# Mutating an antibody against a Streptomyces chagasin-domain protein

An arginine near the target's C-terminus meets the starting antibody with both its side chain and its backbone. It lies on a strand of our target, a Streptomyces proteinase inhibitor I42 chagasin domain-containing protein.

Target sequence: MGGSVGEVRVSARDSLVRVRAGDDVVVELPENPSTGYRWEITGIEGLDVTGDDHTPAPPGPAGAELVGAGGTRVLRLRAEKAGEGRLELAYRRPWEAEGENEGEYALRVTVV

Starting antibody Fv: VH: QVQLVQSGAEVKKPGSSVKVSCKASGGFFLNLPISWVRQAPGQGLEWMGGILPLFDRTNYAQKFQGRVTITADESTSTAYMELSSLRSEDTAVYYCARVGGGIGGGRGLAVWGQGTMVTVSS VL: QSVLTQPPSVSGAPGQRVTISCTGGNSNIGSLRAVHWYQQLPGAAPKLLIYGKTNRASGVPDRFSGSQSGTSASLAITGLQADDEADYYCQSLDSSGKLRFFGGGTQLTVL

This is the structural model for those sequences.
């Protein structure tokens, strides 16, 4: 019986989320690819990545697209089993050494 | 307006333990690392260790391994540093400090508590 | 063991430029991880000035600047003011990226 299951969205303000087994967790974080910085997964447990997208910033005033404007990284995760899920991200340039991060994000997912 | 507010000064005898608290307010707690840094009178800054509260993940400087325990309490947004087997050399101001997260500062310690004086004397 | 070496003291006259060096030890192969700089005024907690080699923290005037190359980092202060008289610390991470180490500190005197 495969129906659509719940979707829980989280942002930089969220560190904890509670979901049911089979739900999607959608992580939305600011990201400006023009700078070379990207959110990279540095740790993941109890969650499966099912989508990985970048949504550009909305157009500026009068509809003009802003050069160099940031956007939103959208990671979709599936929580298949009851228990605890964990996600860790680093905001860095992929070619730079670990420890050159400009940001970090961590999320704990309680799956019931 | 992120703030770190620490517990008050303490006077301790050699051989005892001290536990200093650091309460975070006005911002995130669980997903930002908190460090403990001490400064003996007239001396420099010395990093002791840190915790990522969300996962209860700790790292300790080798000098303090075995004597320091850093913990966090999710329900009160408070980190703790406990130093055991105190000696006169442990007399210092103890700071908690945190990365800035959304307020900038990268991996620098952008937010500092006011410090807690711990005096160890007979 | 990571060691960050700073001069114990530096001095300069009002309006002048000074630099404070921060040199990494041999525990890291080839280079020093990104250095952060802190100012500590008398009786106060430290304050972040520079992070990630060159970035100024919020509210820090542009007369403070950082640079880093190889195993060495430098904090430059131009237009010295009496209120710049303080202790300055560099700080970096060890090779694992998990442990932090401060330099010994530099006392700046404005004469």
């Amino acid at each position: 019986m495969g129906g659509s299951v719940g979707e829980v969205r989280v942002s930089a303000r969220d560190s904890l989320v509670r979901v049911r087994a089979g739900d999607d967790v959608v992580v939305e974080l600011p990201e400006n690819p023009s700078t070379g910085y990207r959110w990279e997964i540095t740790g993941i447990e109890g969650l499966d990545v099912t989508g990985d997208d970048h949504t550009p910033a909305p157009p500026g005033p009068a509809g003009a697209e802003l050069v160099g404007a940031g956007g939103t990284r959208v990671l979709r995760l599936r929580a298949e089993k009851a228990g605890e899920g964990r996600l860790e991200l680093a905001y860095r340039r992929p070619w730079e050494a670990e420890g050159e991060n400009e940001g970090e994000y961590a999320l704990r997912v309680t799956v019931v | 307006q992120v703030q770190l507010v620490q517990s008050g000064a303490e006077v301790k005898k050699p051989g005892s333990s001290v536990k200093v608290s650091c309460k975070a307010s006005g911002g995130f707690f669980l997903n930002l690392p908190i460090s403990w840094v001490r400064q003996a009178p007239g001396q420099g800054l010395e990093w002791m260790g840190g915790i990522l509260p969300l996962f209860d993940r700790t790292n300790y400087a080798q000098k303090f391994q075995g004597r320091v325990t850093i913990t966090a309490d999710e329900s009160t947004s408070t980190a703790y540093m406990e130093l055991s087997s105190l000696r006169s050399e442990d007399t210092a101001v103890y700071y908690c400090a945190r990365v800035g997260g959304g307020i900038g500062g990268g991996r620098g310690l952008a937010v500092w508590g006011q410090g807690t004086m711990v005096t160890v004397s007979s | 063991q990571s060691v960050l070496t700073q001069p114990p003291s530096v001095s300069g006259a009002p309006g002048q430029r000074v630099t404070i060096s921060c040199t990494g030890g041999n525990s890291n192969i080839g280079s020093l991880r990104a250095v952060h700089w802190y100012q500590q005024l008398p009786g106060a907690a430290p304050k972040l000035l520079i992070y990630g080699k060159t970035n100024r923290a919020s509210g820090v005037p542009d007369r403070f600047s950082g640079s880093q190359s190889g195993t060495s980092a430098s904090l430059a202060i131009t237009g010295l003011q009496a209120d710049d008289e303080a202790d300055y610390y560099c700080q970096s991470l060890d090779s694992s990226g998990k442990l932090r180490f401060f330099g010994g500190g530099t006392q700046l005197t404005v004469l």

All structures and outcomes here come from computation, not experiment. Numbering is sequential along each chain. Each candidate is built on and compared with the reference, the best design so far.

## Candidate 1

We mutate heavy-chain leucine 54 to tyrosine. This CDR-H2 leucine rests on target Ala106, Leu107 and Arg108, and its backbone hydrogen-bonds to that arginine. The candidate scores far below the reference, with no reliable placement on the target. The ring is probably too bulky here.

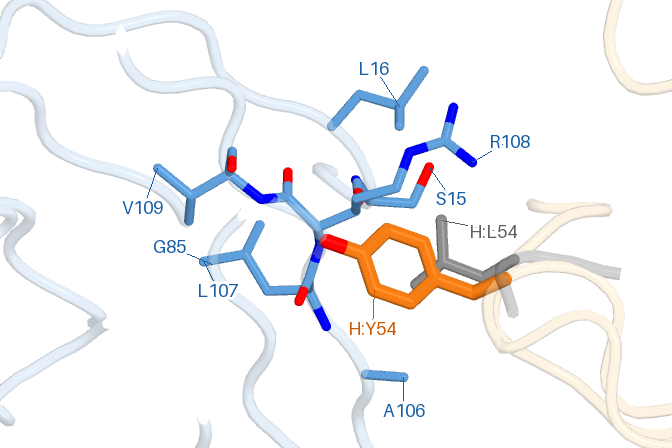
Heavy-chain leucine 54 (gray) to tyrosine (orange), overlaid on the reference pose near target Leu16, Ala106 and Arg108 (blue). These views use one predicted model apiece and draw its polar contacts as dashes; the text goes by what most predictions agree on, which may be fewer bonds.

## Candidate 2

Heavy-chain phenylalanine 28 goes to aspartate, and glycine 104 to isoleucine. The CDR-H1 phenylalanine lies against target Arg13, while the CDR-H3 glycine has no lasting contact. Predicted binding is much tighter, and this becomes the reference.

Heavy-chain Asp28 and Asn31 now hydrogen-bond to target Ser15, and heavy-chain Ile104 nestles against target Trp39 and Tyr91. Heavy-chain Ile103 also reaches target Ala12, and heavy-chain Phe55 reaches target Arg108. Covering aromatic surface plausibly helps, but neither mutation can be credited separately.

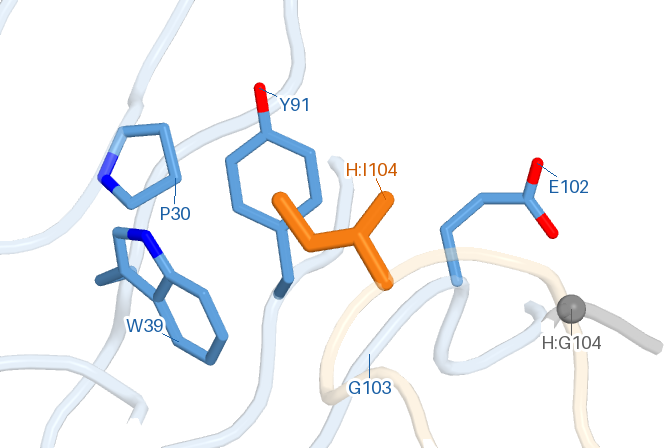
Heavy-chain glycine 104 to isoleucine beside target Pro30, Trp39 and Tyr91, with the old binder overlaid on the new pose.

## Candidate 3

Light-chain lysine 53, in CDR-L2, forms a salt bridge with target Glu100. Mutating it to aspartate gives a candidate that scores below the reference. The bridge disappears, although light-chain His36 and heavy-chain Arg107 pick up contacts with that glutamate. A negative charge probably sits poorly beside this acidic loop.

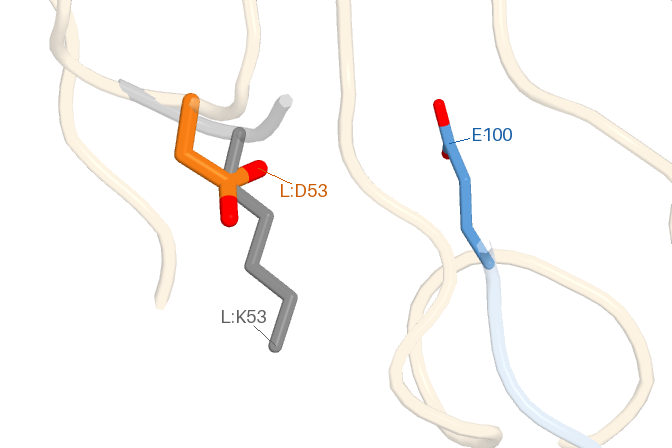
Light-chain lysine 53 to aspartate, with target Glu100.

## Candidate 4

This candidate combines heavy-chain phenylalanine 55 to lysine with arginine 107 to tyrosine. The CDR-H2 phenylalanine covers target Arg86, Glu88, Ala106 and Arg108, and the CDR-H3 arginine pairs with target Glu104. It scores far below the reference and yields no dependable pose. Losing the ring, the charge pair or both could be responsible.

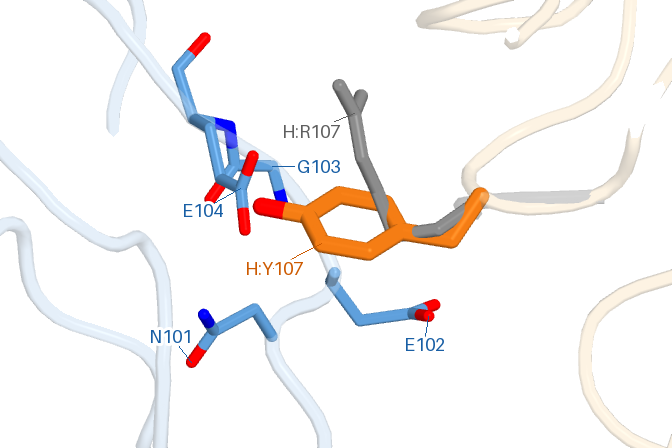
Heavy-chain arginine 107 to tyrosine, overlaid on the reference pose near target Asn101 and Glu104.

## Candidate 5

Next is heavy-chain alanine 110 to glycine, at a CDR-H3 position with no persistent target contact. The candidate is predicted to bind more tightly and becomes the reference. The glycine makes no steady contact either, but heavy-chain Ile104 now also touches target Pro30. Extra backbone freedom may let the loop settle better.

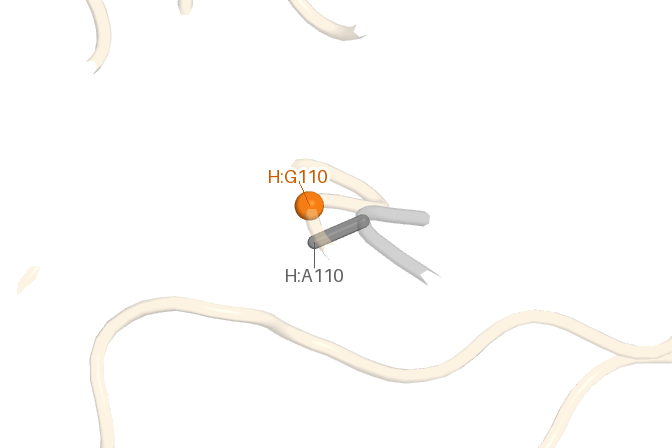
Heavy-chain alanine 110 to glycine, with no target residue close enough to draw.

## Candidate 6

We take heavy-chain phenylalanine 55 to arginine, replacing the ring over target Arg86, Glu88, Ala106 and Arg108. The result scores far below the reference, and no convincing complex emerges. Although the glutamate offers a partner, the flanking target arginines probably favor a flat, neutral side chain over another positive charge.

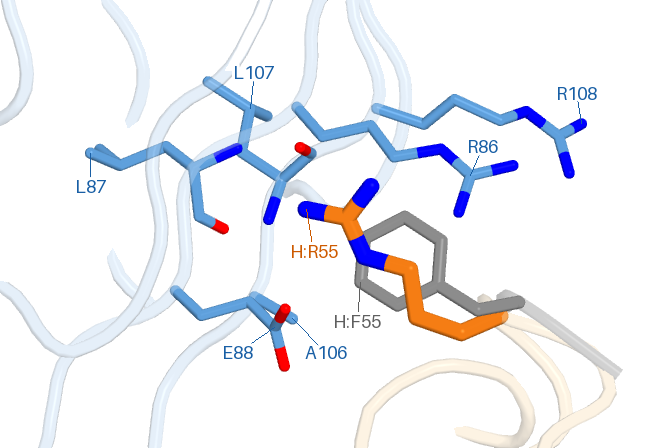
Heavy-chain phenylalanine 55 to arginine, overlaid on the reference pose near target Arg86, Glu88 and Arg108.

## Candidate 7

Heavy-chain isoleucine 104 goes to lysine, together with light-chain arginine 33 to lysine. The isoleucine contacts target Pro30, Trp39 and Tyr91, and the CDR-L1 arginine hydrogen-bonds to the backbone of target Glu98. This pair is predicted to bind much more weakly.

The pose shifts. Light-chain Lys33 keeps the hydrogen bond, but heavy-chain Lys104 retains only target Tyr91. A charge on that hydrophobic patch is the likelier problem, though the pair cannot establish it.

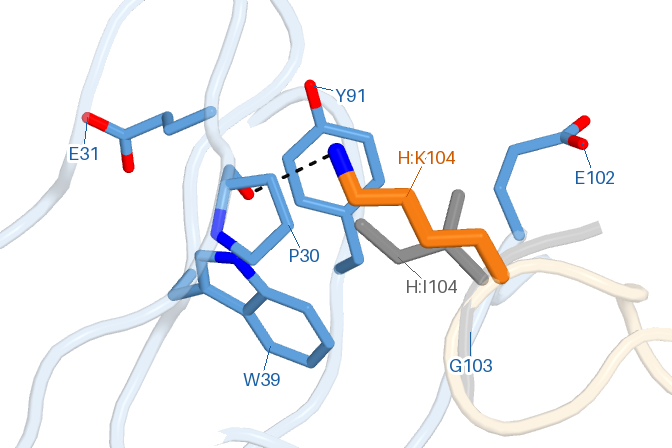
Heavy-chain isoleucine 104 to lysine, with target Pro30, Trp39 and Tyr91.

## Candidate 8

Heavy-chain leucine 32, in CDR-H1, has no steady hold on the target, and we mutate it to phenylalanine. The candidate scores above the reference and replaces it. The phenylalanine also stays clear of the target, so contacts do not explain the gain.

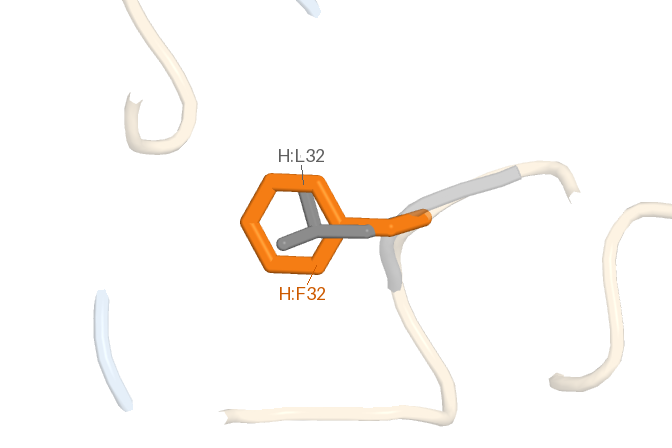
Heavy-chain leucine 32 to phenylalanine, with no target residue near enough to show.

## Candidate 9

Now we try heavy-chain isoleucine 103 to arginine. This CDR-H3 isoleucine tucks against target Ala12, Trp39 and Tyr105, and pairs backbone to backbone with target Glu104. Predicted binding is far weaker, with no trustworthy pose. A long, charged side chain presumably fits this largely nonpolar spot badly.

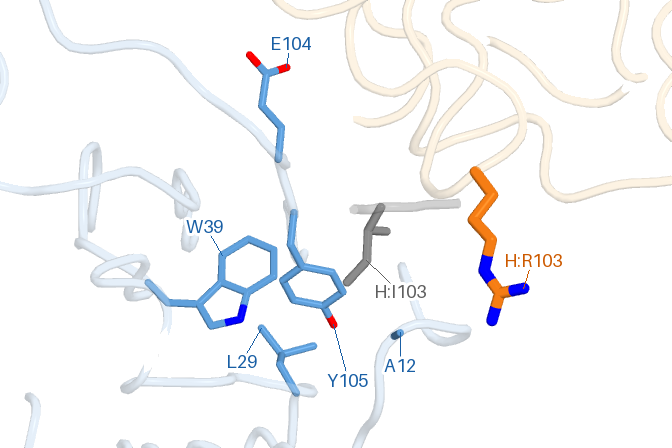
Heavy-chain isoleucine 103 to arginine, overlaid on the reference pose near target Ala12, Trp39 and Tyr105.

## Candidate 10

Heavy-chain leucine 109 to phenylalanine alters a CDR-H3 residue with no regular target contact. The candidate scores about level with the reference, which we keep. The ring finds no target partner either, which may explain the indifference.

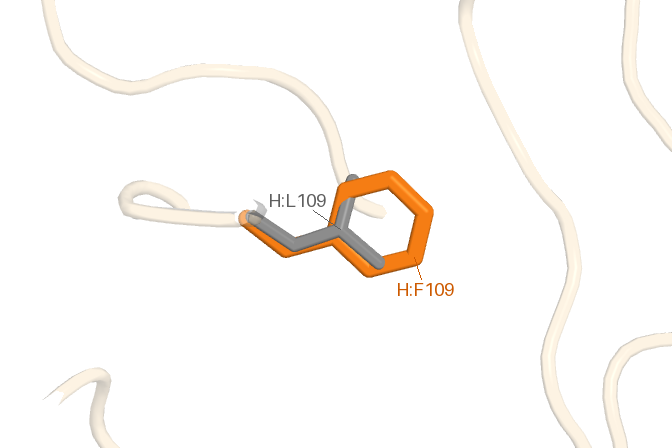
Heavy-chain leucine 109 to phenylalanine, with no target residue within drawing range.

## Candidate 11

Here heavy-chain phenylalanine 55 goes to leucine, and glycine 105 to proline. The phenylalanine spans target Arg86, Glu88, Ala106 and Arg108, while the CDR-H3 glycine makes a main-chain hydrogen bond with target Glu102. The combination scores far below the reference.

The leucine keeps only target Arg86 and Glu88, the proline merely grazes target Glu102 through Glu104, and heavy-chain Leu30 loses target Ser15. Either mutation could account for the drop.

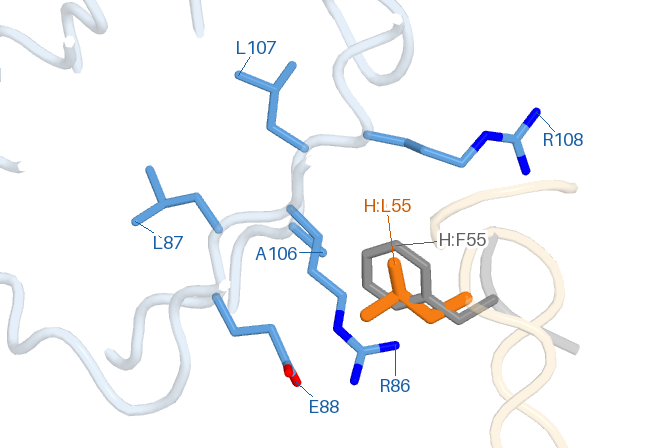
Heavy-chain phenylalanine 55 to leucine, with target Arg86, Glu88, Ala106 and Arg108.

## Candidate 12

Heavy-chain phenylalanine 55 to proline again replaces the ring on target Arg86, Glu88, Ala106 and Arg108. This candidate is predicted to bind far more weakly, and its placement is uncertain. Proline probably cannot cover that surface, and may also distort CDR-H2.

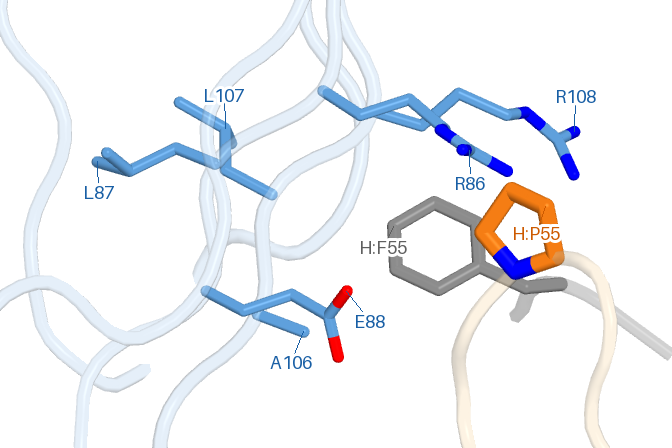
Heavy-chain phenylalanine 55 to proline, overlaid on the reference pose near target Arg86, Glu88 and Arg108.

## Candidate 13

We test light-chain arginine 33 to lysine alone. In the current reference, the arginine lies against target Glu98, forming a salt bridge and a hydrogen bond to its backbone. Predicted binding is essentially unchanged, and the reference stays.

The lysine holds no steady contact, while light-chain Leu93 gains one with target Glu100. The arginine's contacts therefore seem dispensable, pointing to heavy-chain Lys104 as the main problem in candidate 7.

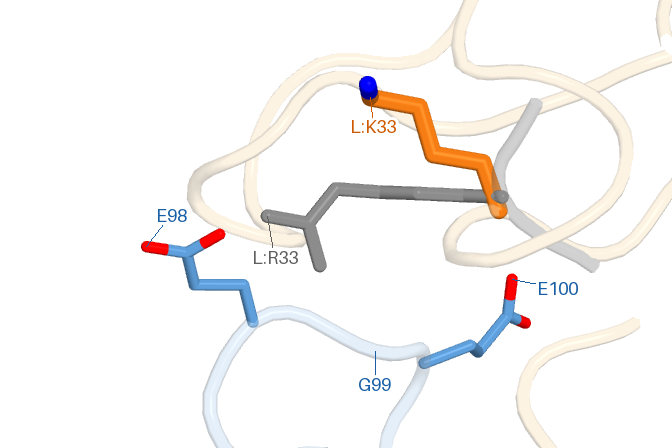
Light-chain arginine 33 to lysine, with target Glu98, Gly99 and Glu100.

## Candidate 14

Heavy-chain glycine 105 to proline now comes by itself, at the residue whose backbone pairs with target Glu102. It scores far below the reference.

That hydrogen bond is lost. Heavy-chain Ile103 leaves target Ala12 and Trp39 for Pro30, and heavy-chain Asn31 touches target Ser15 without hydrogen-bonding. Proline has a constrained backbone and no amide hydrogen, which likely disrupts pairing along the target strand. This could suffice to explain candidate 11, leaving its leucine's effect unresolved.

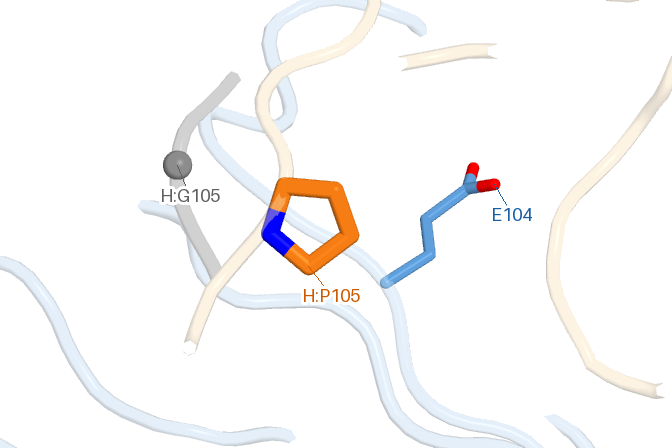
Heavy-chain glycine 105 to proline near target Glu104, with the old binder overlaid on the new pose.

## Candidate 15

We shorten heavy-chain arginine 107 to serine. The arginine lies along target Asn101 and Glu104 and forms a salt bridge with the latter. The candidate is predicted to bind more weakly. Serine hydrogen-bonds to target Glu100 instead, apparently too little to replace the packing and charge pairing.

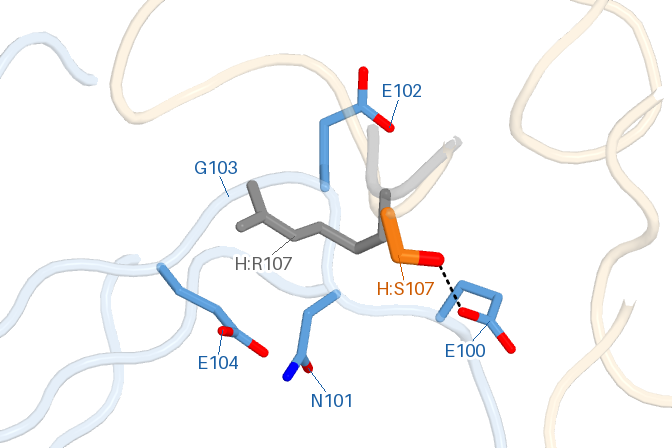
Heavy-chain arginine 107 to serine, with target Glu100, Asn101 and Glu104.

## Candidate 16

Heavy-chain leucine 54 goes to aspartate. The leucine now contacts target Ser15, Leu16, Ala106, Leu107 and Arg108, keeping its backbone hydrogen bond to the arginine. The candidate scores far below the reference, without a credible pose. Burying a carboxylate here is probably costly, even beside an arginine. Together with the tyrosine result, this suggests a need for a modestly sized hydrophobic residue.

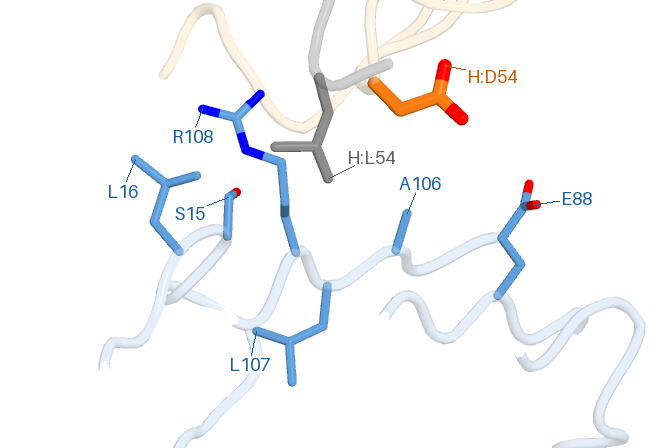
Heavy-chain leucine 54 to aspartate, overlaid on the reference pose near target Leu16, Leu107 and Arg108.

## What the target wants

The best design is candidate 8, which scores far above the start and has a confidently predicted interface. It carries heavy-chain phenylalanine 28 to aspartate, leucine 32 to phenylalanine, glycine 104 to isoleucine and alanine 110 to glycine.

Final antibody Fv: VH: QVQLVQSGAEVKKPGSSVKVSCKASGGDFLNFPISWVRQAPGQGLEWMGGILPLFDRTNYAQKFQGRVTITADESTSTAYMELSSLRSEDTAVYYCARVGGGIIGGRGLGVWGQGTMVTVSS VL: QSVLTQPPSVSGAPGQRVTISCTGGNSNIGSLRAVHWYQQLPGAAPKLLIYGKTNRASGVPDRFSGSQSGTSASLAITGLQADDEADYYCQSLDSSGKLRFFGGGTQLTVL

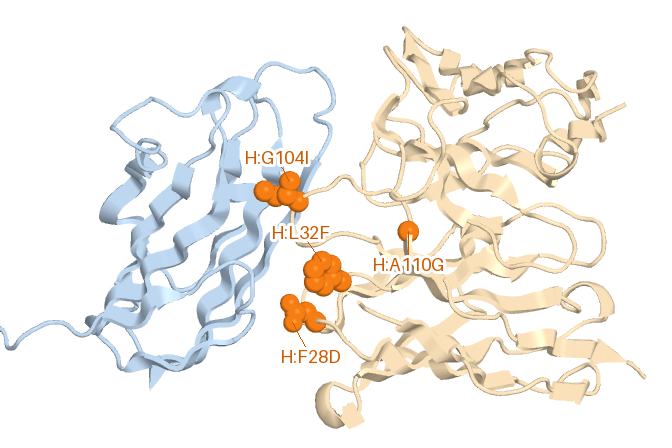
The final complex, with the target pale blue, the binder pale orange and side chains that differ from the start as orange spheres.

The predictions favor hydrophobic side chains on either side of a backbone pairing. Heavy-chain Leu54 and Phe55 cover the target strands around Ala106 and Arg108, while heavy-chain Ile103 and Ile104 cover the patch around target Trp39. Heavy-chain Ile103, Gly105 and Gly106 make main-chain hydrogen bonds with target Glu104 and Glu102.

Around this core, the predictions favor positive charge facing the target's glutamates, at heavy-chain Arg107 and light-chain Lys53. Heavy-chain Arg57 and Glu74 form salt bridges with target Glu88 and Arg108 respectively, though neither is varied here. Heavy-chain Phe32 and Gly110 appear to help indirectly.

The predictions argue against charge at heavy-chain positions 54, 55, 103 and probably 104, tyrosine at 54, proline at 55 or 105, and an acidic side chain at light-chain position 53.